# Nanobody substitutions against a Cyanovirin-N domain-containing protein

The target is a Cyanovirin-N domain-containing protein from Aspergillaceae.

Target sequence: MRFTSTFLILAAAMGAIAAPNAEPVQLEARDERISVDICSGVNLGNCINIGIYTQHQCYNLNGSPVNDNVKSVRIPNGYRCRFWDSTKCNGGGTGDIQAPGNNNINGGSLSSIKCYKN

Starting nanobody, numbered sequentially along the chain: QVQLQESGGGLVQAGGSLRLSCATSTHLSDINEMAWFRQAPGKEREFVAVLDLIAGKTDYANSVKNRFTISRDNAKNTVYLQMNSLKPEDTAVYYCAARRFFGAGYSASEFDNWGQGTQVTVSS

Predicted starting complex, target first:
């Protein structure tokens, strides 16, 4: 993991005993499941509520009522999401959308999503 | 449209184990989530376990946590439910379900494709 926990290393002598609960990387549960609203209307109109895992997992929107018709999105605090025109999270798209979301997306072709913890 | 077929149900004594299988008609890579539900007589179909096939993550109903394990074999296009430490209250018809879209909830209404079910009966 991308963890430079200097606190763990610093505690090697006596301070290691006082080292907090910074176990090797499992406290950094980067794979969090978050809930996002993806909406086919502007201003969070006509939404589906999805549950996806963060950490670069590409979720294909094909088969959903919002595929190729994303107009707004609600994103929980502490996270950001990106949408792409392709189903494979590559090429053109929105770039990062931060919490709390975006109420008016020109997203008539968006077909995939990834979300990330900030 | 994906076709799902469960197998592996049967009669087992309390404390015993069974493994259910759910074979799919397509590659698992074409399916986003697979889940197990169960329905006891006179009750609603209830969530048991889910596997997010994209992230490789699992979730379980509290009543089966630490006793049941959902898993997959991509080469066989099959998802499994390993059921250990079975109790009489686990008696139900078990259904495999799939969805092409990741809903936030795990209610039965959020899944699009269903198998026919396999009976599990746990006797004391």
């Amino acid at each position: 993991m991308r963890f430079t926990s200097t606190f763990l290393i610093l505690a090697a002598a006596m301070g290691a005993i006082a080292a907090p609960n910074a176990e090797p990387v499992q406290l950094e549960a980067r794979d969090e499941r978050i809930s996002v609203d993806i909406c086919s209307g502007v201003n969070l109109g006509n939404c589906i509520n999805i549950g996806i895992y963060t950490q670069h997992q590409c979720y294909n929107l094909n088969g959903s009522p919002v595929n190729d018709n994303v107009k707004s999105v609600r994103i929980p605090n502490g996270y950001r999401c990106r949408f792409w025109d392709s189903t494979k999270c590559n090429g053109g798209g929105t770039g990062d959308i931060q919490a709390p979301g975006n109420n008016n997306i020109n997203g008539g072709s968006l077909s995939s999503i990834k979300c990330y913890k900030n | 449209q994906v076709q799902l077929q469960e197998s592996g149900g049967g009669l087992v004594q309390a404390g015993g184990s069974l493994r259910l299988s759910c074979a799919t008609s397509t590659h698992l890579s074409d399916i986003n989530e697979m889940a197990w539900f169960r329905q006891a007589p006179g009750k609603e179909r209830e969530f048991v376990a889910v596997l997010d096939l994209i992230a490789g993550k699992t979730d379980y109903a509290n009543s089966v946590k630490n006793r049941f394990t959902i898993s997959r074999d991509n080469a066989k296009n099959t998802v499994y439910l390993q059921m250990n430490s079975l109790k009489p209250e686990d008696t139900a018809v078990y259904y495999c379900a799939a969805r092409r879209f990741f809903g936030a909830g795990y209610s039965a209404s959020e899944f699009d494709n269903w198998g026919q079910g396999t009976q599990v009966t746990v006797s004391s």

All structures and binding outcomes here come from computation, not from measurement.

## The binding loops and the target's strands

Q: If the starting binder acquires leucine in place of Gly103, in its CDR3 loop, which way does binding move?

A: Sharply upward, by prediction. Both residues make a backbone hydrogen bond to the target's Arg33, and leucine adds no steady contact, so the contacts do not explain the gain. One possibility is that replacing flexible glycine steadies the loop. Leu103 is carried forward in the running best.

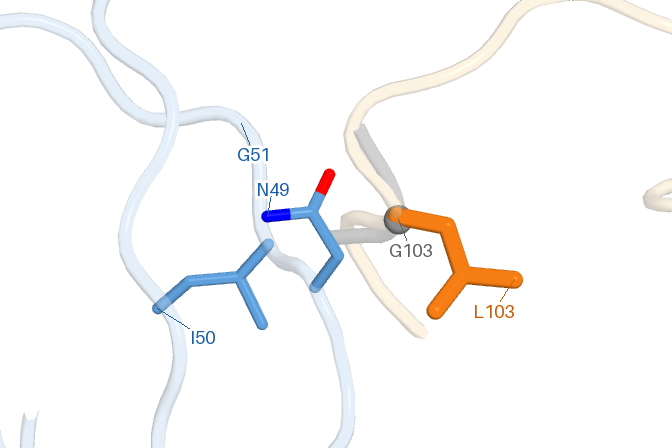
Leucine in place of Gly103 near the target's Asn49, Ile50 and Gly51, with the old side chain gray, the new one orange and the target's residues blue. Only one of the repeated predictions is pictured each time, with dashes for its possible hydrogen bonds; a bond that most other predictions lack is treated as absent in the text.

Q: Rank a variant with isoleucine in place of Lys57, in CDR2, and tryptophan in place of Ala104, in CDR3, against the running best. Which binds more strongly?

A: Neither; the predictions look equivalent. Isoleucine still touches the target's Tyr53 but gives up lysine's salt bridge to the target's Asp31. Tryptophan keeps alanine's backbone hydrogen bonds to the target's Arg33 and Asn49, and widens the contact from Asn49 and Ile50 to include Arg33, Ile34, Ser35 and Gly51. A gain may offset a loss, but the binder also shifts position, which clouds the comparison. Neither substitution is kept.

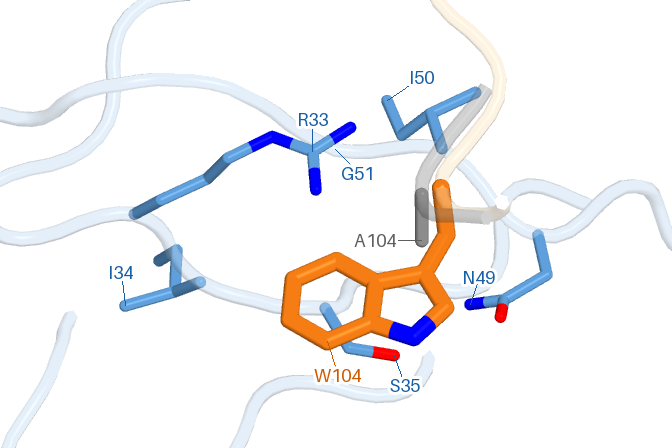
Tryptophan in place of Ala104 beside the target's Arg33 to Ser35 and Asn49 to Gly51, with the old binder laid onto the new pose.

Q: How is binding affected by serine in place of Asp52 and asparagine in place of Ala55, both in CDR2?

A: Very negatively, the prediction says. In the running best, Asp52 hydrogen-bonds to the target's Tyr59 and touches its Tyr53, while Ala55 sits against the target's Tyr53 and Gln57. The variant cannot be placed reliably on the target. Serine may be too short for the hydrogen bond, or asparagine too bulky for alanine's spot. Both are dropped.

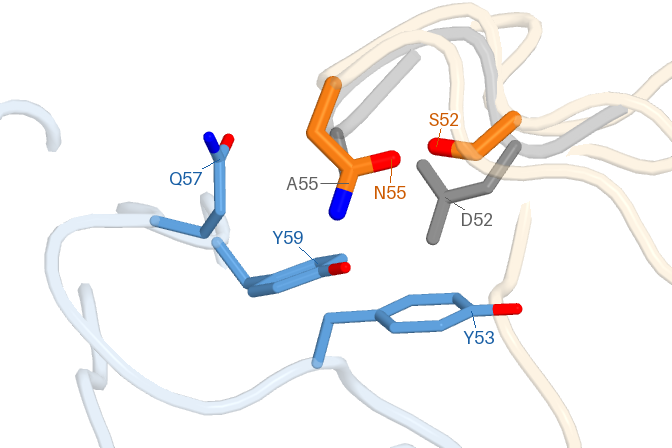
Serine in place of Asp52 and asparagine in place of Ala55, laid onto the earlier pose near the target's Tyr53, Gln57 and Tyr59.

## CDR3 and the surface around the target's Ile50

Q: Is proline in place of Phe102, in CDR3, likely to make the binder stickier?

A: No, predicted binding is about unchanged. Phenylalanine touches the target's Ile50, Ile52, Tyr59, Asn60 and Leu61. Proline retains only Ile52 and Tyr59, along with the backbone hydrogen bond to the target's Gly51. Its ring restricts the backbone, which may compensate for the smaller footprint. Phe102 stays after this step.

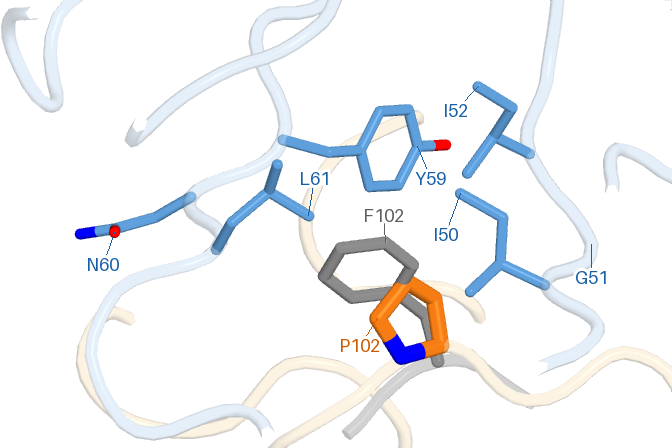
Proline in place of Phe102 beside the target's Ile50 to Ile52 and Tyr59 to Leu61.

Q: Is tyrosine in place of Phe101, with tryptophan in place of Ala104, an upgrade over the running best?

A: No, it is a predicted sideways move. The binder's Phe101 lies against the target's nonpolar Ile48, Ile50 and Leu61, plus Ser64. Tyrosine instead meets the target's Gly63, Ser64 and Pro65, perhaps because its hydroxyl prefers more polar surroundings. Tryptophan again broadens the contact at 104, but the separate effects are unknown. The running best is unchanged.

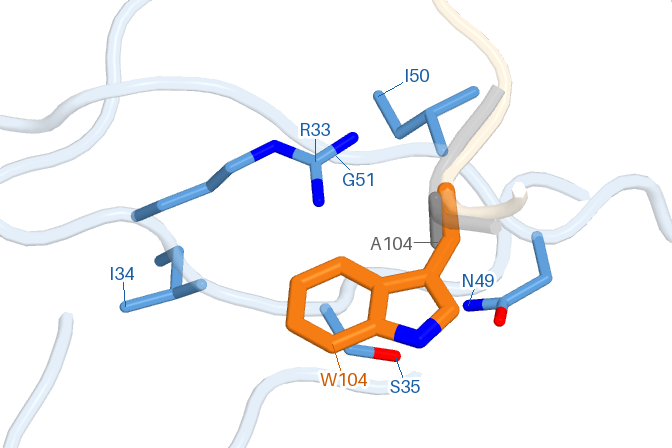
Tryptophan in place of Ala104 next to the target's Arg33 to Ser35 and Asn49 to Gly51.

Q: What does glutamate in place of Phe101 do to the strength of the complex?

A: It weakens the modelled complex greatly, and no dependable binding arrangement emerges. This lone substitution puts a negative charge where an aromatic ring meets the target's Ile48, Ile50 and Leu61. Shedding water from a carboxylate is costly, and these nonpolar side chains offer nothing in return, which probably explains the result. Phe101 stays.

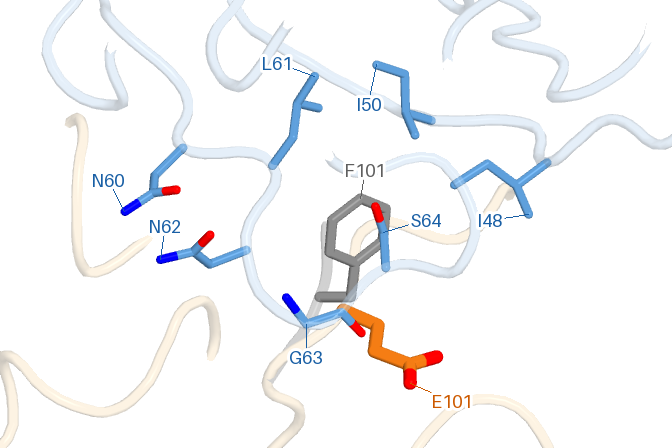
Glutamate in place of Phe101, laid onto the earlier pose near the target's Ile48, Ile50 and Asn60 to Ser64.

Q: Suppose the running best acquires valine in place of Ile54, in CDR2, and tryptophan in place of Ala104. Which way does binding move?

A: Upward, according to the prediction. Valine, one carbon smaller, preserves isoleucine's contact with the target's Tyr59. Tryptophan spreads its broad ring across the target's Arg33 to Ser35 and Asn49 to Gly51, with the backbone hydrogen bonds intact. That added surface is a plausible source of the gain, although neither substitution is tested alone. Val54 and Trp104 both join the running best.

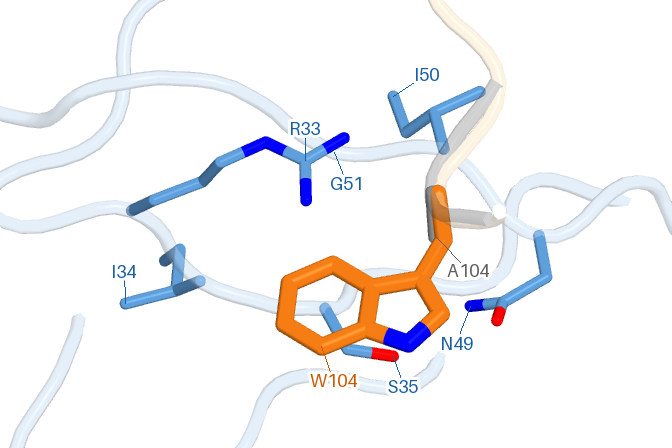
Tryptophan in place of Ala104 with the target's Arg33, Ile34, Ser35, Asn49, Ile50 and Gly51.

## The side of the interface near the target's Tyr59

Q: Which binds more strongly, the running best or a variant with asparagine in place of Arg100, in CDR3?

A: Neither; they are computed to be about level. Neither side chain makes a lasting contact with the target, so the positive charge here appears dispensable. Arg100 is retained at this step.

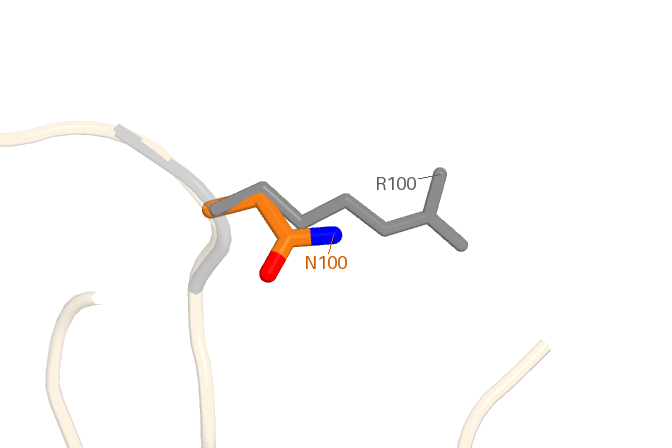
Asparagine in place of Arg100, with no target residue close enough to be drawn.

Q: How does binding respond to threonine in place of Asp52 and valine in place of Phe101?

A: Negatively, as modelled. Threonine still touches the target's Tyr53 but loses aspartate's contact and hydrogen bond with the target's Tyr59. Valine reaches only the target's Ser64, leaving Ile48, Ile50 and Leu61 behind. It is nonpolar but apparently too short to span that patch. Either loss could account for the decline, and the pair is discarded.

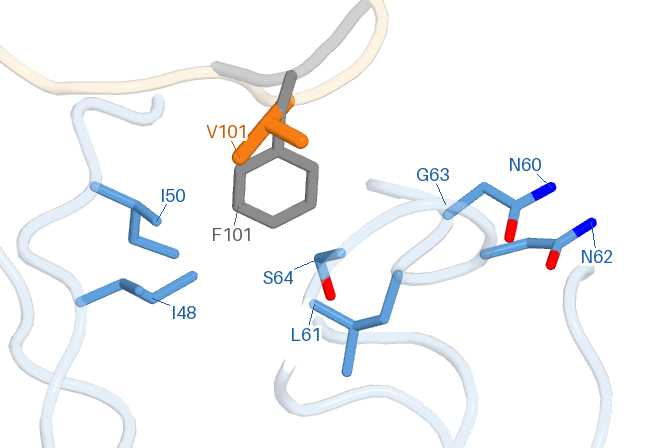
Valine in place of Phe101 near the target's Ile48, Ile50 and Asn60 to Ser64.

Q: With Val54 and Trp104 now present, is proline in place of Phe102 likely to make the binder stickier?

A: No, the prediction is again about unchanged. Proline holds the backbone hydrogen bond to the target's Gly51 and the contacts with Ile52 and Tyr59. Phenylalanine's further reach to the target's Ile50, Asn60 and Leu61 seems not to be essential. The running best stands.

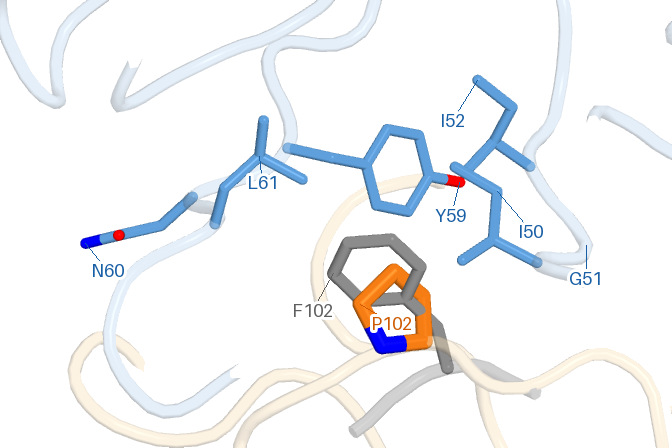
Proline in place of Phe102 with the target's Ile50, Gly51, Ile52, Tyr59, Asn60 and Leu61.

Q: Is phenylalanine in place of Arg100, together with proline in place of Phe102, an upgrade?

A: Yes, it is a predicted upgrade. Phe100 just grazes the target's Asn60 and Asn62, where arginine has no steady partner, and proline makes the same contacts as before. Since proline alone is neutral in this background, the gain points to Phe100 or to the pairing. Such light contact explains little, so loop shape may be involved. Both substitutions are carried forward.

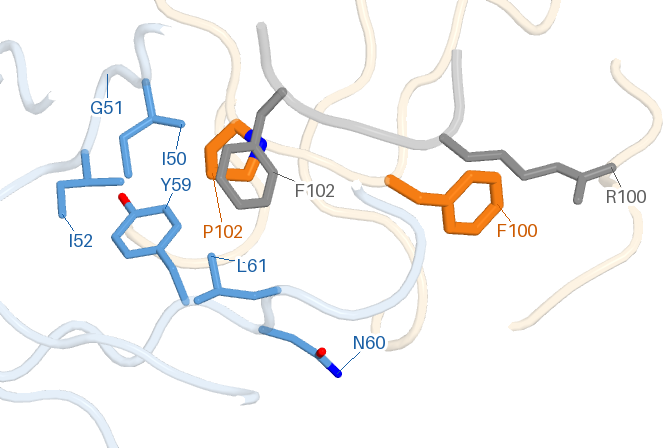
Phenylalanine in place of Arg100 and proline in place of Phe102, near the target's Ile50 to Ile52 and Tyr59 to Leu61.

## CDR3 positions 101 to 106 and their neighbours

Q: What do isoleucine in place of Lys57 and tyrosine in place of Phe101 do to the strength of the complex?

A: Nothing notable in the prediction. The salt bridge to the target's Asp31 disappears, while contact with its Tyr53 remains. Phe101 by now also reaches the target's Ile38; tyrosine gives up Ile38, Ile50 and Leu61, keeps Ile48 and Ser64, and adds Gly63 and Pro65. The binder's Pro102 picks up the target's Ile50, perhaps compensating. The salt bridge thus seems optional, but neither substitution is adopted.

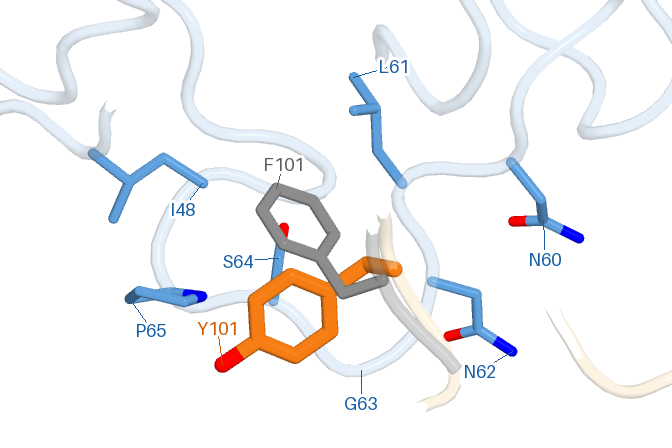
Tyrosine in place of Phe101 beside the target's Ile48 and Asn60 to Pro65.

Q: If the running best takes leucine in place of Pro102, where does binding go?

A: Steeply downward, the model suggests. Leucine keeps the backbone hydrogen bond to the target's Gly51 and the contacts with Ile52 and Tyr59, and even adds Ile50. However, the binder's Phe101 loses touch with the target's Leu61. These small changes hardly explain so large a drop. Size alone is an unlikely cause, since phenylalanine fits here in earlier designs; leucine's branched shape may unsettle the loop. Pro102 stays.

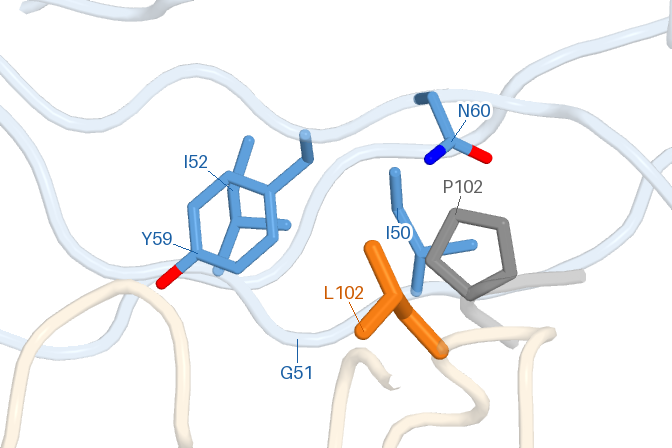
Leucine in place of Pro102 near the target's Ile50 to Ile52, Tyr59 and Asn60.

Q: Rank tyrosine in place of Phe101, plus lysine in place of Tyr106, against the running best. Which binds more strongly?

A: Their predicted binding is about equal. Tyr101 again moves toward the target's Gly63 and Pro65, and the binder's Pro102 gains the target's Ile50. Lysine gives up Tyr106's hydrogen bond and contact with the target's Arg33, and brings a positive charge close to that arginine. This looks unfavorable, yet the pair is tolerated, perhaps because water screens the charges. Neither is kept.

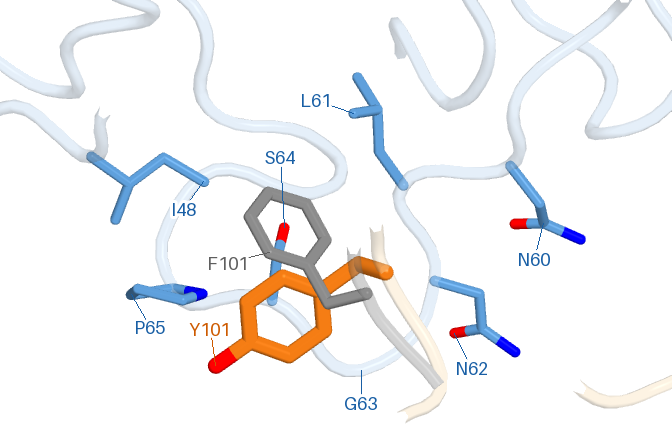
Tyrosine in place of Phe101 with the target's Ile48, Leu61, Gly63, Ser64 and Pro65 among the residues drawn.

Q: How is binding affected by phenylalanine in place of Pro102 and proline in place of Leu103?

A: Negatively, by prediction. Phenylalanine regains the target's Ile50, Asn60 and Leu61, and Pro103 preserves the backbone hydrogen bond to the target's Arg33, so lost contacts are not the explanation. Proline may impose an awkward bend at 103, or Phe102 may sit poorly alongside the binder's Phe100. The pair is set aside.

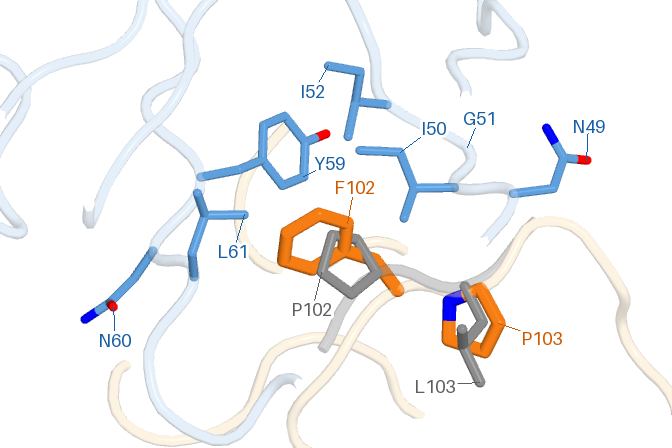
Phenylalanine in place of Pro102 and proline in place of Leu103, near the target's Asn49 to Ile52 and Tyr59 to Leu61.

Q: Are histidine in place of Phe101 and leucine in place of Pro102 likely to make the binder stickier?

A: No, it is predicted to be far less sticky. The more polar histidine leaves the nonpolar patch and hydrogen-bonds to the backbone of the target's Gly63, while leucine again adds the target's Ile50. The binder's Asn32 gains a hydrogen bond to the backbone of the target's Asn60, but its Lys57 loses the salt bridge. Leu102 alone already causes a large predicted drop, so histidine's share is uncertain. Both are rejected.

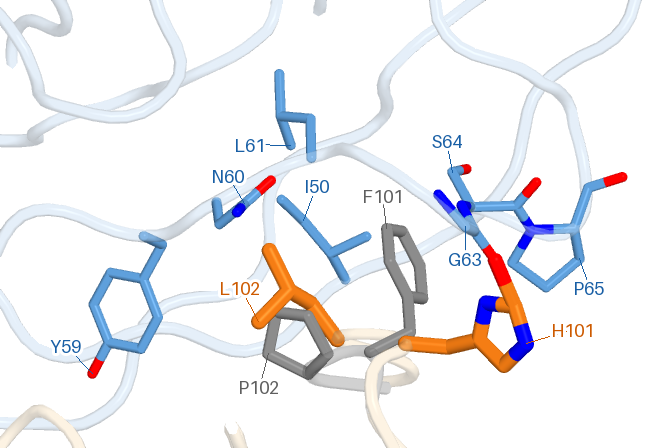
Histidine in place of Phe101 and leucine in place of Pro102, near the target's Ile50, Tyr59 to Leu61 and Gly63 to Pro65.

Q: Is phenylalanine in place of Pro102, with alanine in place of Trp104, an upgrade?

A: No, it is a predicted downgrade. The backbone hydrogen bonds survive, but alanine's footprint shrinks to the target's Asn49 and Ile50. Phenylalanine here touches only the target's Tyr59, losing Ile52. The result is consistent with a useful role for tryptophan's broad ring, although both substitutions shed contact. Pro102 and Trp104 stay.

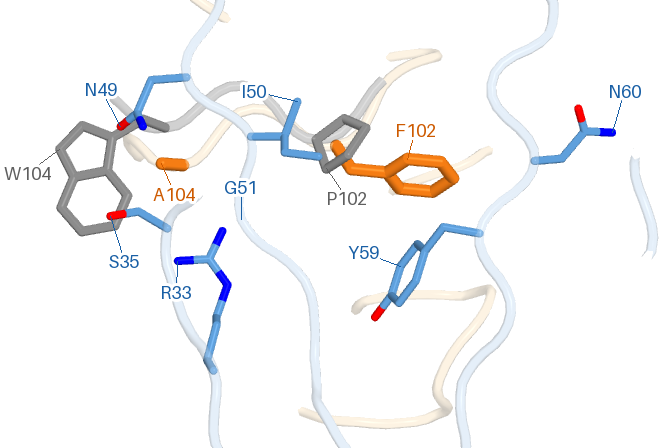
Alanine in place of Trp104 and phenylalanine in place of Pro102, near the target's Arg33, Ser35, Asn49 to Gly51, Tyr59 and Asn60.

## The whole interface

The overall best design carries Val54, Phe100, Pro102, Leu103 and Trp104. It is predicted to bind far better than the starting nanobody, with a confidently modelled interface.

Final sequence: QVQLQESGGGLVQAGGSLRLSCATSTHLSDINEMAWFRQAPGKEREFVAVLDLVAGKTDYANSVKNRFTISRDNAKNTVYLQMNSLKPEDTAVYYCAARFFPLWGYSASEFDNWGQGTQVTVSS

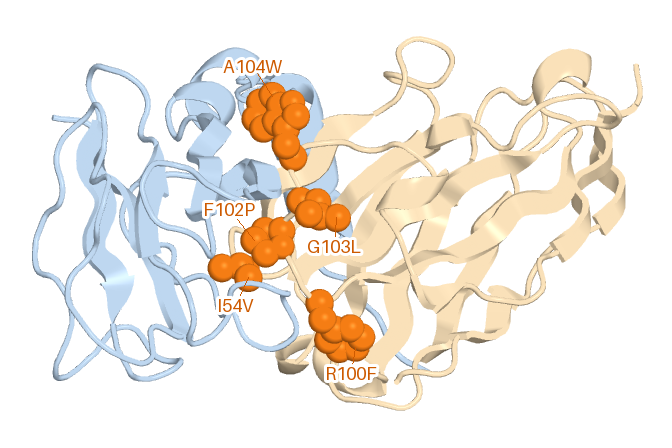
The whole final complex, with the target pale blue, the binder pale orange and the side chains that differ from the start as orange spheres.

The predictions favor a CDR3 whose backbone hydrogen-bonds to the target's Arg33, Asn49 and Gly51 through binder positions 102 to 104. Position 101 suits a large aromatic ring, with phenylalanine covering the target's Ile38, Ile48, Ile50 and Leu61, and tyrosine tolerated in the pairs tried. Position 102 accepts proline or, in earlier designs, phenylalanine against the target's Ile52 and Tyr59. Leucine at 103 gives the clearest single gain. Tryptophan at 104 and phenylalanine at 100 are favored too, though each helps only as part of a pair.

In CDR2, the predictions favor keeping Asp52 for its hydrogen bond to the target's Tyr59, with small nonpolar Val54 and Ala55 against the target's Tyr53, Gln57 and Tyr59. The binder's Lys57 and Tyr106 appear more replaceable.

The clearest things to avoid are glutamate at 101 and leucine at 102. The predictions also disfavor pairs that include valine or histidine at 101, proline at 103, a return to alanine at 104, serine or threonine at 52, or asparagine at 55, though their individual costs are unresolved.